# Substitutions in an antibody Fv against a cyanovirin-N domain

The starting design is an antibody Fv whose heavy and light chains are both modelled against a loop-rich face of the target, a cyanovirin-N domain-containing protein from Eurotiales.

Target: MSFHQSSEDIHIRQEDGSTMLLARVRNNAGQLIQRKIRLDDHIGNTDGWFIWGGNNFTRTARNIALEHTQYGPKLCADLEMRDGGSRGRQGVMLSDKIGNEDGHLRFLGP

Starting design: VH: QVQLQQSGGGSVKPGGSLKLSCSASGFTFYGPGMSWVRQTPEKRLEWVASMIDEERIFYPDTVKGRFTISRDTVKNIVYLQMSSLRSEDTAMYYCVRDELFEEYWGQGTTVTVSS VL: DVLLTQTPLSLPVSLGEQASISCRSSQSLVNSRGKSSREWYLQKPGQSPKLLIYKTSDRASGVPDRFSGSGSGTDFTLKISRVEAEDLGIYYCFQTSHLPYTFGGGTKLEIK

Predicted complex (target, then binder):
Amino acid sequence: MSFHQSSEDIHIRQEDGSTMLLARVRNNAGQLIQRKIRLDDHIGNTDGWFIWGGNNFTRTARNIALEHTQYGPKLCADLEMRDGGSRGRQGVMLSDKIGNEDGHLRFLGP
Amino acid sequence: QVQLQQSGGGSVKPGGSLKLSCSASGFTFYGPGMSWVRQTPEKRLEWVASMIDEERIFYPDTVKGRFTISRDTVKNIVYLQMSSLRSEDTAMYYCVRDELFEEYWGQGTTVTVSS
Amino acid sequence: DVLLTQTPLSLPVSLGEQASISCRSSQSLVNSRGKSSREWYLQKPGQSPKLLIYKTSDRASGVPDRFSGSGSGTDFTLKISRVEAEDLGIYYCFQTSHLPYTFGGGTKLEIK
């Protein structure tokens, strides 16, 4: 199940040079529990592209924001390319690889 | 510490096929982008493939349509499937991992295409 | 395709001398932000290539400060202020601003 369909108050916050995803996540008992996952543990930057299974995208990013779309929350940023350039605003759909496992946010693997 | 171990090289006749493998240890192998670079016997370096993910894959025209980069994210292996091989494809093939301007190169795998 | 022409092809030096390697491109190599960029690699005998310089002048992790890169437009230079034995090998310049990505032909740094 995509986590955004079973979660409320989905947002991001910068903490200690990392980007945290926060949400009230519904468990199997129907309870909403405040949860947080560090996106920099699971998302990196290769040549200006967001990549799942990488690390530490935040230090290479500017204008980090979360956009709420009909398909779920989209993490957006301007990412530095290897040559110092930019690919413009890049995005990655968080529900592609973040799941809800009985009220816990989990990285599902790249 | 990330390490890249390569296998799958060898000798093949023109028109033949080989599949190269690049296995990672040190976890999160498929987080960063992966590339294949070859070094000809004359010591020239040529970029031959890059993969960010399954939707963003790039090749030069010299190998487009003949080479395919792919990965198995469960096994942490990146592949280069080479077909319609020609003598000019003879080279040492390196897999390369790029993350945040840090690069890791495999040890290289020799491919020889000759009659 | 962007052609990178390195000069010289072979550069004999004495240890402790300065070395200078040129990389010229067939077209201006500006990134999408209008800034020039070039990478440099060293391949020591029997080893895989290793990144020395990226973004024209930024040293990769662990690279000594005797290595410096500079340039803009079509002309780029790698300098080694005092050559040590561990610096010997083949140097390549590289560009990623235009597809296909291309390498220079190499410059062999060797002892006189």

Residues are numbered sequentially along each chain, not by an antibody convention. All structures are computed, and the effect of each substitution is deduced from those predictions rather than measured.

Target Arg82 sits between the two chains, forming salt bridges with heavy Asp98, heavy Glu103 and light Glu39. Light CDR1 follows the target loop from Asp83 to Ser86, while light Ser97 hydrogen bonds to target Asp83 and light Lys55 pairs with target Glu80. Heavy CDR2 rests on target strand residues Thr46 and Trp49. Each mutant is made from the running best, initially this design.

## Heavy T28Y/light N31Y

With heavy T28Y/light N31Y, predicted affinity falls sharply. Heavy Thr28 has no steady contact to lose, whereas light Asn31 hydrogen bonds to the backbone of target Asp83 and lies against Asp83 and Gly85. The mutant cannot be placed reliably on the target, so a poor fit of tyrosine against that loop is only an inference.

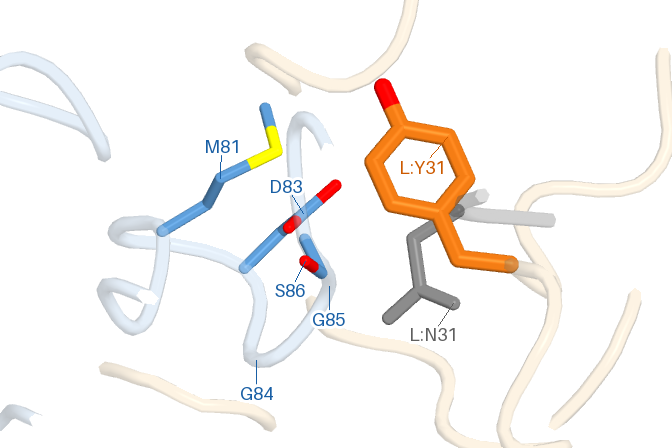
Light N31Y near target Asp83, Gly84 and Gly85, with the old side chain gray, the new one orange and target residues blue. Each close-up shows one of several predicted models, with close polar atoms joined by dashes; the discussion ignores those that don't recur across predictions.

## Heavy G31Q/light T96F

Here heavy G31Q/light T96F is examined, and modelled binding is diminished. Heavy Gly31 grazes target Ile51 to Gly53, and glutamine finds no lasting partner. In light CDR3, Phe96 keeps threonine's contact with target Arg82 and adds Asp83, but light Ser37 loses its hydrogen bond to that aspartate's backbone. The ring may be too large for the site, although either substitution could be responsible.

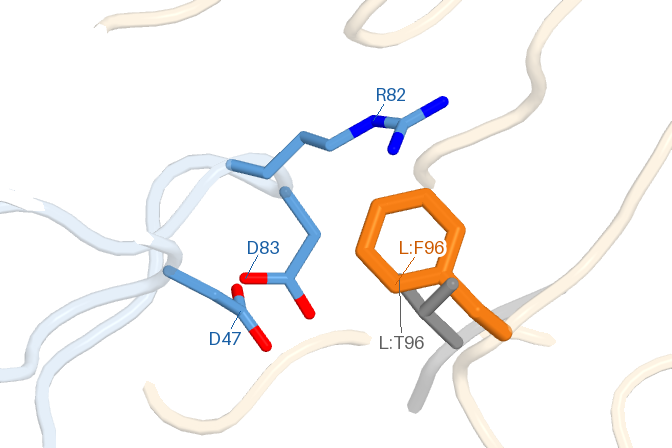
Light T96F with target Asp47, Arg82 and Asp83.

## Light S37Y

Judged against the running best, the light S37Y mutant's predicted hold is looser. Tyrosine lies against target Asp83 and Gly84 but lacks serine's hydrogen bond to the Asp83 backbone. Heavy CDR3 also rearranges, with its Leu100 replacing Phe101 against target Glu80. This light CDR1 position appears to suit a small side chain.

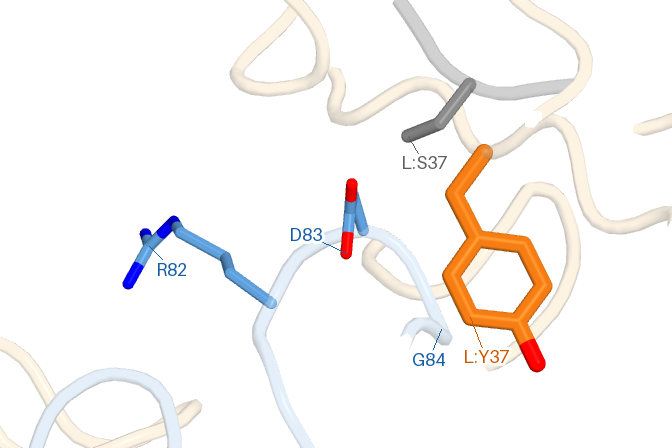
Light S37Y with target Arg82, Asp83 and Gly84.

## Heavy G31H/light S97R

With heavy G31H/light S97R, computed affinity falls. Heavy His31 gains a backbone hydrogen bond to target Gly53 and touches Pro110. Light Arg97, however, only brushes target Asp83, to which serine forms a hydrogen bond, and heavy Phe101 leaves target Glu80 to Arg82 for Arg59. These losses plausibly outweigh the histidine's new contacts.

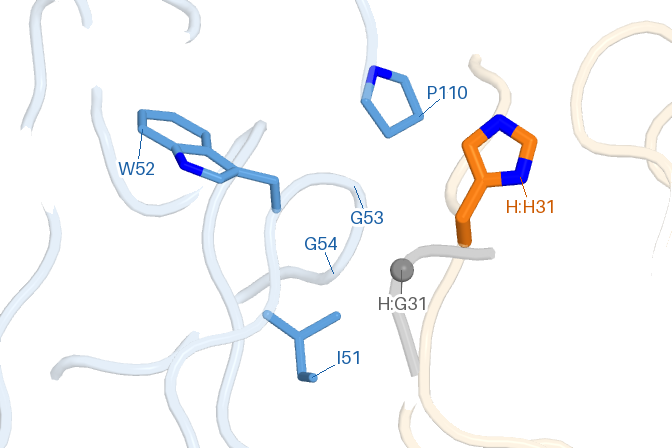
Heavy G31H with target Ile51 to Gly54 and Pro110.

## Heavy E103Q/light N31K

The next pair is heavy E103Q/light N31K, and predicted binding is greatly diminished by it. Glutamine removes the charge that heavy Glu103 offers target Arg82, while lysine replaces the light Asn31 amide at the backbone of target Asp83. Either loss could matter, but no dependable pose emerges to show what the new side chains do.

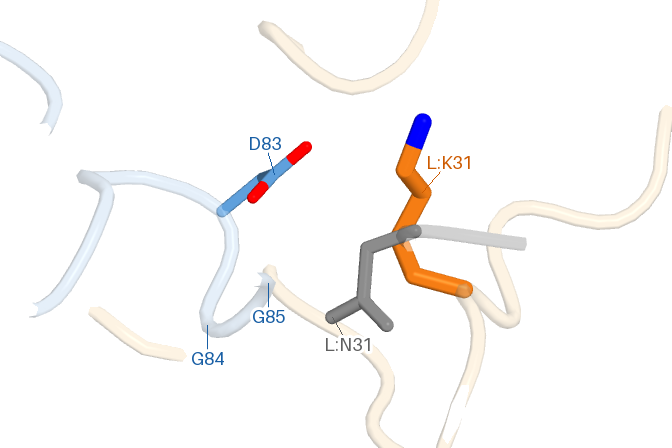
Light N31K with target Asp83, Gly84 and Gly85.

## Light T96V

Compared with the running best, the light T96V mutant has a firmer modelled hold. Valine is about the size of threonine, with a methyl group in place of the hydroxyl. It stays against target Arg82 and also meets Asp83, though heavy Phe101 and light Glu39 lose some packing. A compact nonpolar group seems to fit well beside the carbon portions of these charged target residues. Light T96V is carried forward.

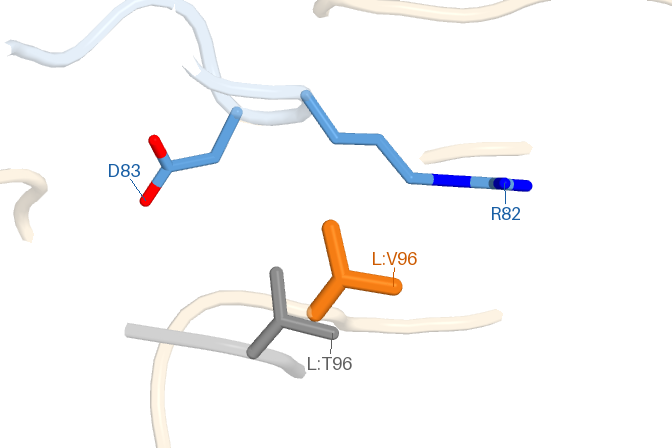
Light T96V with target Arg82 and Asp83.

## Heavy T28N

With heavy T28N, predicted affinity stays about where it was. In the running best, heavy Thr28 now touches and hydrogen bonds to target Asn55, whereas asparagine makes no consistent contact. That bond apparently contributes little, perhaps because water can replace it. Threonine is retained.

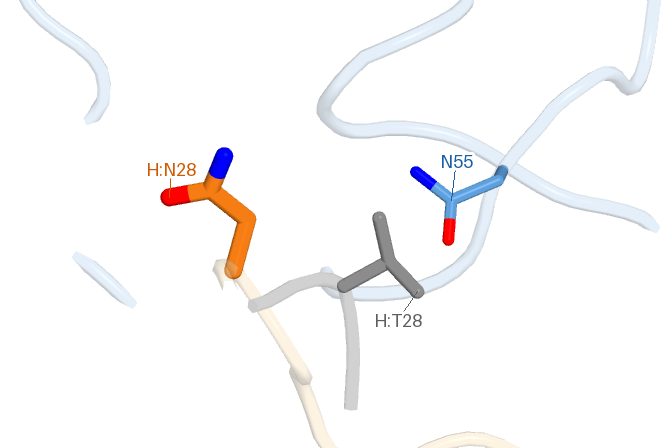
Heavy T28N with target Asn55.

## Light S97K

Here light S97K is examined, and expected binding is severely diminished. Light Ser97 hydrogen bonds to target Asp83, and with lysine in its place the binder's position becomes uncertain. A positive charge might seem a natural partner for aspartate, but this result and the earlier arginine suggest that a short side chain matters more here than opposite charge.

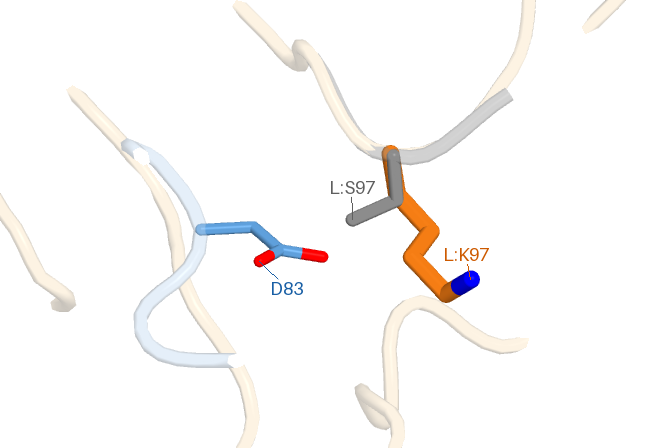
Light S97K with target Asp83.

## Heavy G31L/G33S

Judged against the running best, the heavy G31L/G33S mutant's predicted hold is firmer. Both CDR1 glycines only skim the target in that design. Heavy Ser33 now rests on target Thr46 and hydrogen bonds to it, while heavy Leu31 has no stable contact. In addition, heavy Tyr30 reaches target Phe107 and heavy Phe58 reaches target Trp49. Serine offers the more direct explanation, but replacing either glycine could reshape the loop. Both substitutions are carried forward.

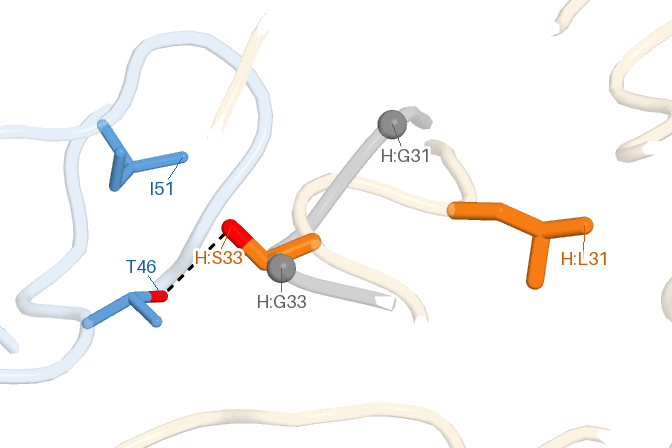
Heavy G33S and G31L with target Thr46 and Ile51.

## Heavy I52A/L100H

With heavy I52A/L100H, computed affinity rises. In heavy CDR2, alanine keeps isoleucine's contacts with target Thr46 and Trp49, and heavy Asp53 takes over the contact with target Ile51. In heavy CDR3, Leu100 lies against target Thr60 and Arg82, whereas histidine meets target Asn45, Arg59 and Thr60 and hydrogen bonds to Thr60. A polar ring probably suits this polar, partly helical patch, although the two effects cannot be separated. The pair joins the running best.

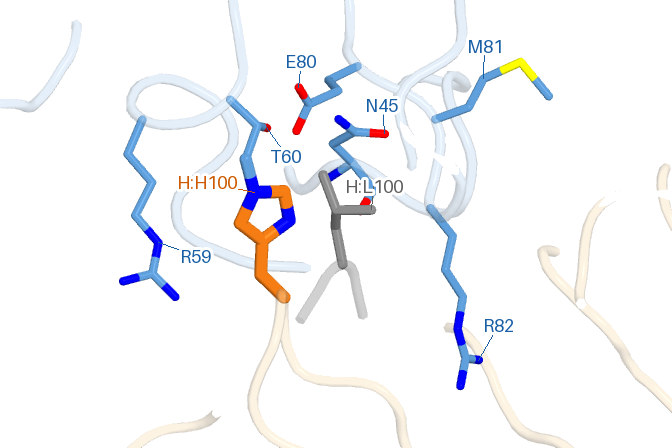
Heavy L100H with target Asn45, Arg59, Thr60 and Glu80 to Arg82.

## Heavy A52Q/light N31R

Heavy A52Q/light N31R is examined next, and it diminishes predicted binding. Heavy Gln52 gains a hydrogen bond to target Asp47 but leaves Trp49, as does heavy Phe58, and heavy Ser33 loses its bond to target Thr46. Light Arg31 trades the hydrogen bond to the target Asp83 backbone for a salt bridge with its side chain. The new polar pairings do not seem to repay what is lost.

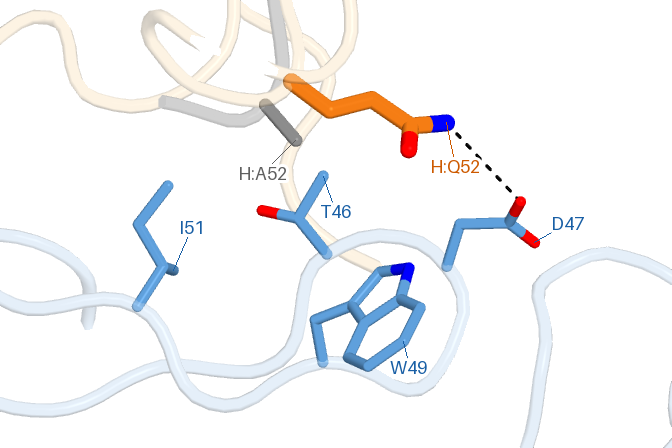
Heavy A52Q with target Thr46, Asp47, Trp49 and Ile51.

## Heavy E103W/light N31Y

Beside the running best, the heavy E103W/light N31Y mutant has a far looser modelled hold. Heavy Trp103 lies against target Arg82 but cannot reproduce glutamate's salt bridge. Light Tyr31 keeps none of asparagine's steady contacts with target Asp83 and Gly85, and heavy Pro32 and Asp53 come away from target Ile51. The disturbance thus appears to spread across the interface.

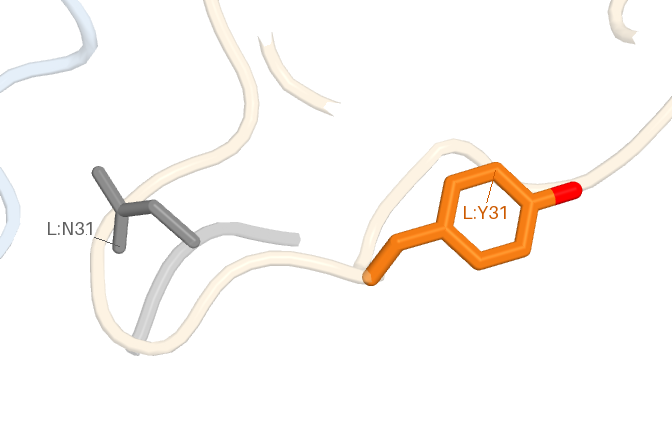
Light N31Y, with the old binder laid onto the new pose and no target residue close enough to be drawn.

## Heavy T28N in the current background

With heavy T28N, predicted affinity is again essentially unchanged. This time neither threonine nor asparagine steadily engages the target, which fits a peripheral role for the position. Heavy His100 loses its packing against target Asn45 at no evident cost. The running best keeps threonine.

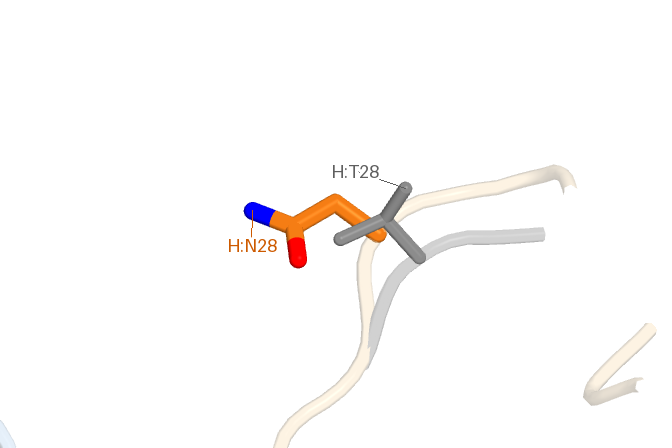
Heavy T28N, with no target residue near enough to be drawn.

## Heavy P32R/A52G

Here heavy P32R/A52G is examined, and computed binding is greatly diminished. Heavy Pro32 sits against target Ile51, Gly53 and Gly54, and heavy Ala52 against target Thr46 and Trp49. The mutant yields no trustworthy pose, so its contacts cannot explain the result. Removing a proline and adding a glycine may loosen both loops, and arginine may not fit.

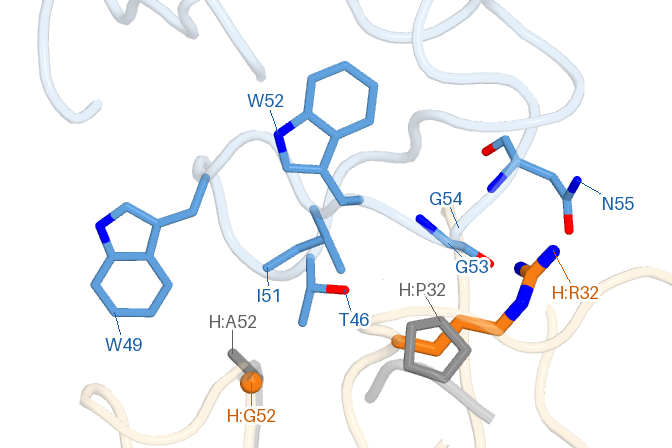
Heavy P32R/A52G laid onto the earlier design's pose, with target Thr46, Trp49 and Ile51 to Asn55.

## Heavy S33Y/light S37R

Judged against the running best, the heavy S33Y/light S37R mutant's expected hold is much looser. Heavy Ser33 hydrogen bonds to target Thr46, and light Ser37 fits against target Asp83. Much larger side chains probably crowd these close approaches, but the modelled complex is too uncertain to show which is at fault.

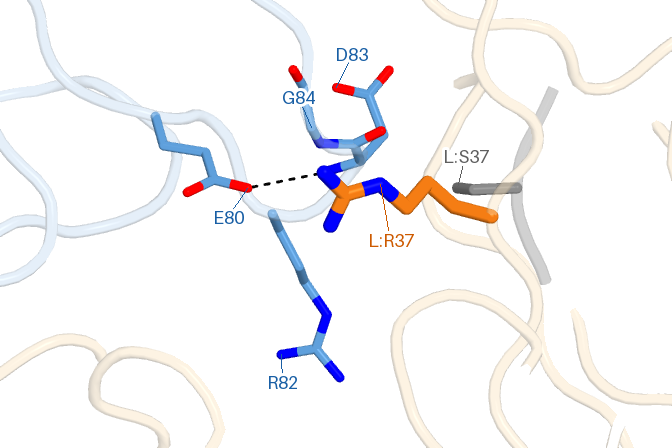
Light S37R with target Glu80, Arg82, Asp83 and Gly84.

## Heavy D53Y/light S37K

With heavy D53Y/light S37K, predicted affinity falls steeply. Heavy Tyr53 keeps aspartate's contact with target Ile51 and adds packing and a backbone hydrogen bond at Trp52. Light Lys37, like serine, touches target Asp83. These local contacts do not explain the fall. The cost may lie nearby, where heavy Ala52 parts from target Thr46 and Trp49, and heavy Pro32 from target Gly54.

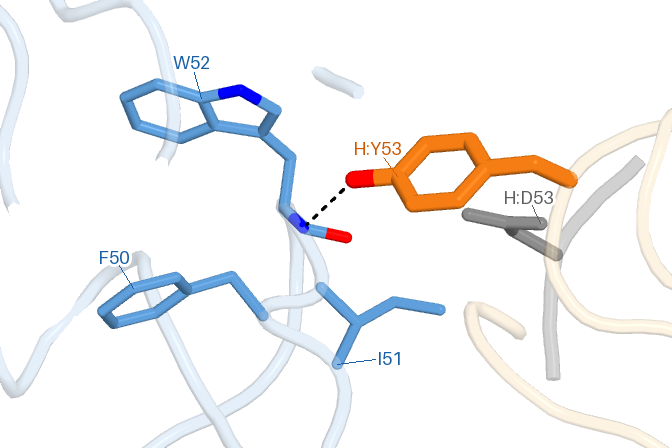
Heavy D53Y with target Phe50, Ile51 and Trp52.

## Heavy A52M/light S32Y

Here heavy A52M/light S32Y is examined, and modelled binding is diminished. Like glutamine before it, heavy Met52 touches target Thr46 and Asp47 but leaves Trp49, and heavy Phe58 again loses that tryptophan. Light Tyr32 rests on target Ser86 without serine's hydrogen bond to its backbone. Either change could account for the decline.

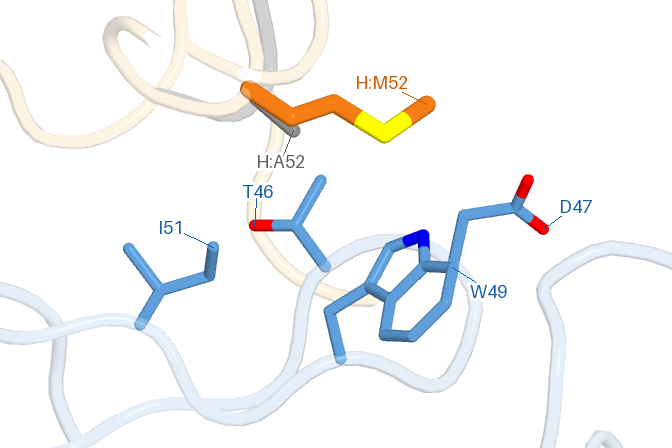
Heavy A52M with target Thr46, Asp47, Trp49 and Ile51.

## Heavy G31L/G33S/I52A/L100H with light T96V

The best design overall combines these substitutions, and its predicted binding is far stronger than that of the starting design, with a confidently modelled interface.

Final design: VH: QVQLQQSGGGSVKPGGSLKLSCSASGFTFYLPSMSWVRQTPEKRLEWVASMADEERIFYPDTVKGRFTISRDTVKNIVYLQMSSLRSEDTAMYYCVRDEHFEEYWGQGTTVTVSS VL: DVLLTQTPLSLPVSLGEQASISCRSSQSLVNSRGKSSREWYLQKPGQSPKLLIYKTSDRASGVPDRFSGSGSGTDFTLKISRVEAEDLGIYYCFQVSHLPYTFGGGTKLEIK

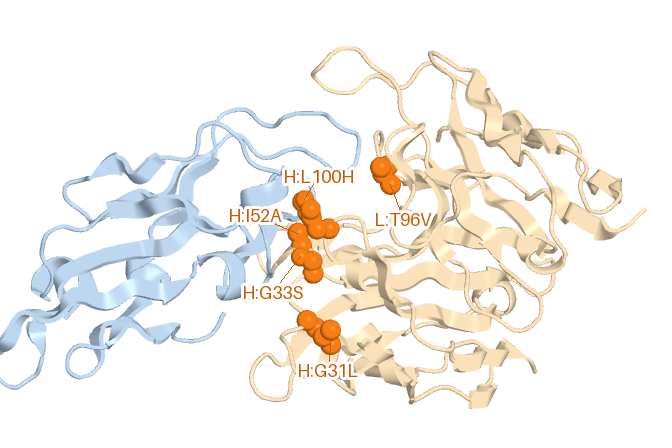
The whole final complex, with the target pale blue, the binder pale orange and side chains that differ from the start as orange spheres.

## What this target wants from a binder

The predictions favor a close polar fit around the target loop from Glu80 to Ser86. Acidic side chains at heavy 98, heavy 103 and light 39 surround target Arg82, supported by light Tyr41, while light Lys55 pairs with target Glu80. Short polar residues, light Asn31, Ser32, Ser37 and Ser97, follow the rest of the loop. A compact nonpolar valine suits light 96, the only gain traced to a single substitution.

Around the target's strands, the predictions favor heavy Pro32 against target Ile51, a small hydrogen bonding residue at heavy 33 against target Thr46, and heavy Ala52 and Phe58 against target Trp49. Heavy His100 supplies a polar ring for target Thr60. Heavy 28 accepts threonine or asparagine about equally.

The clearest things to avoid are tyrosine at light 37 and lysine at light 97, each unfavorable alone. Paired substitutions also argue, less directly, against replacing light Asn31 or heavy Glu103, and against long side chains at heavy 52. Every mutant that adds lysine or arginine near target Asp83 is predicted to bind less well, so the models favor preserving short side chains and their hydrogen bonds there over adding an opposite charge.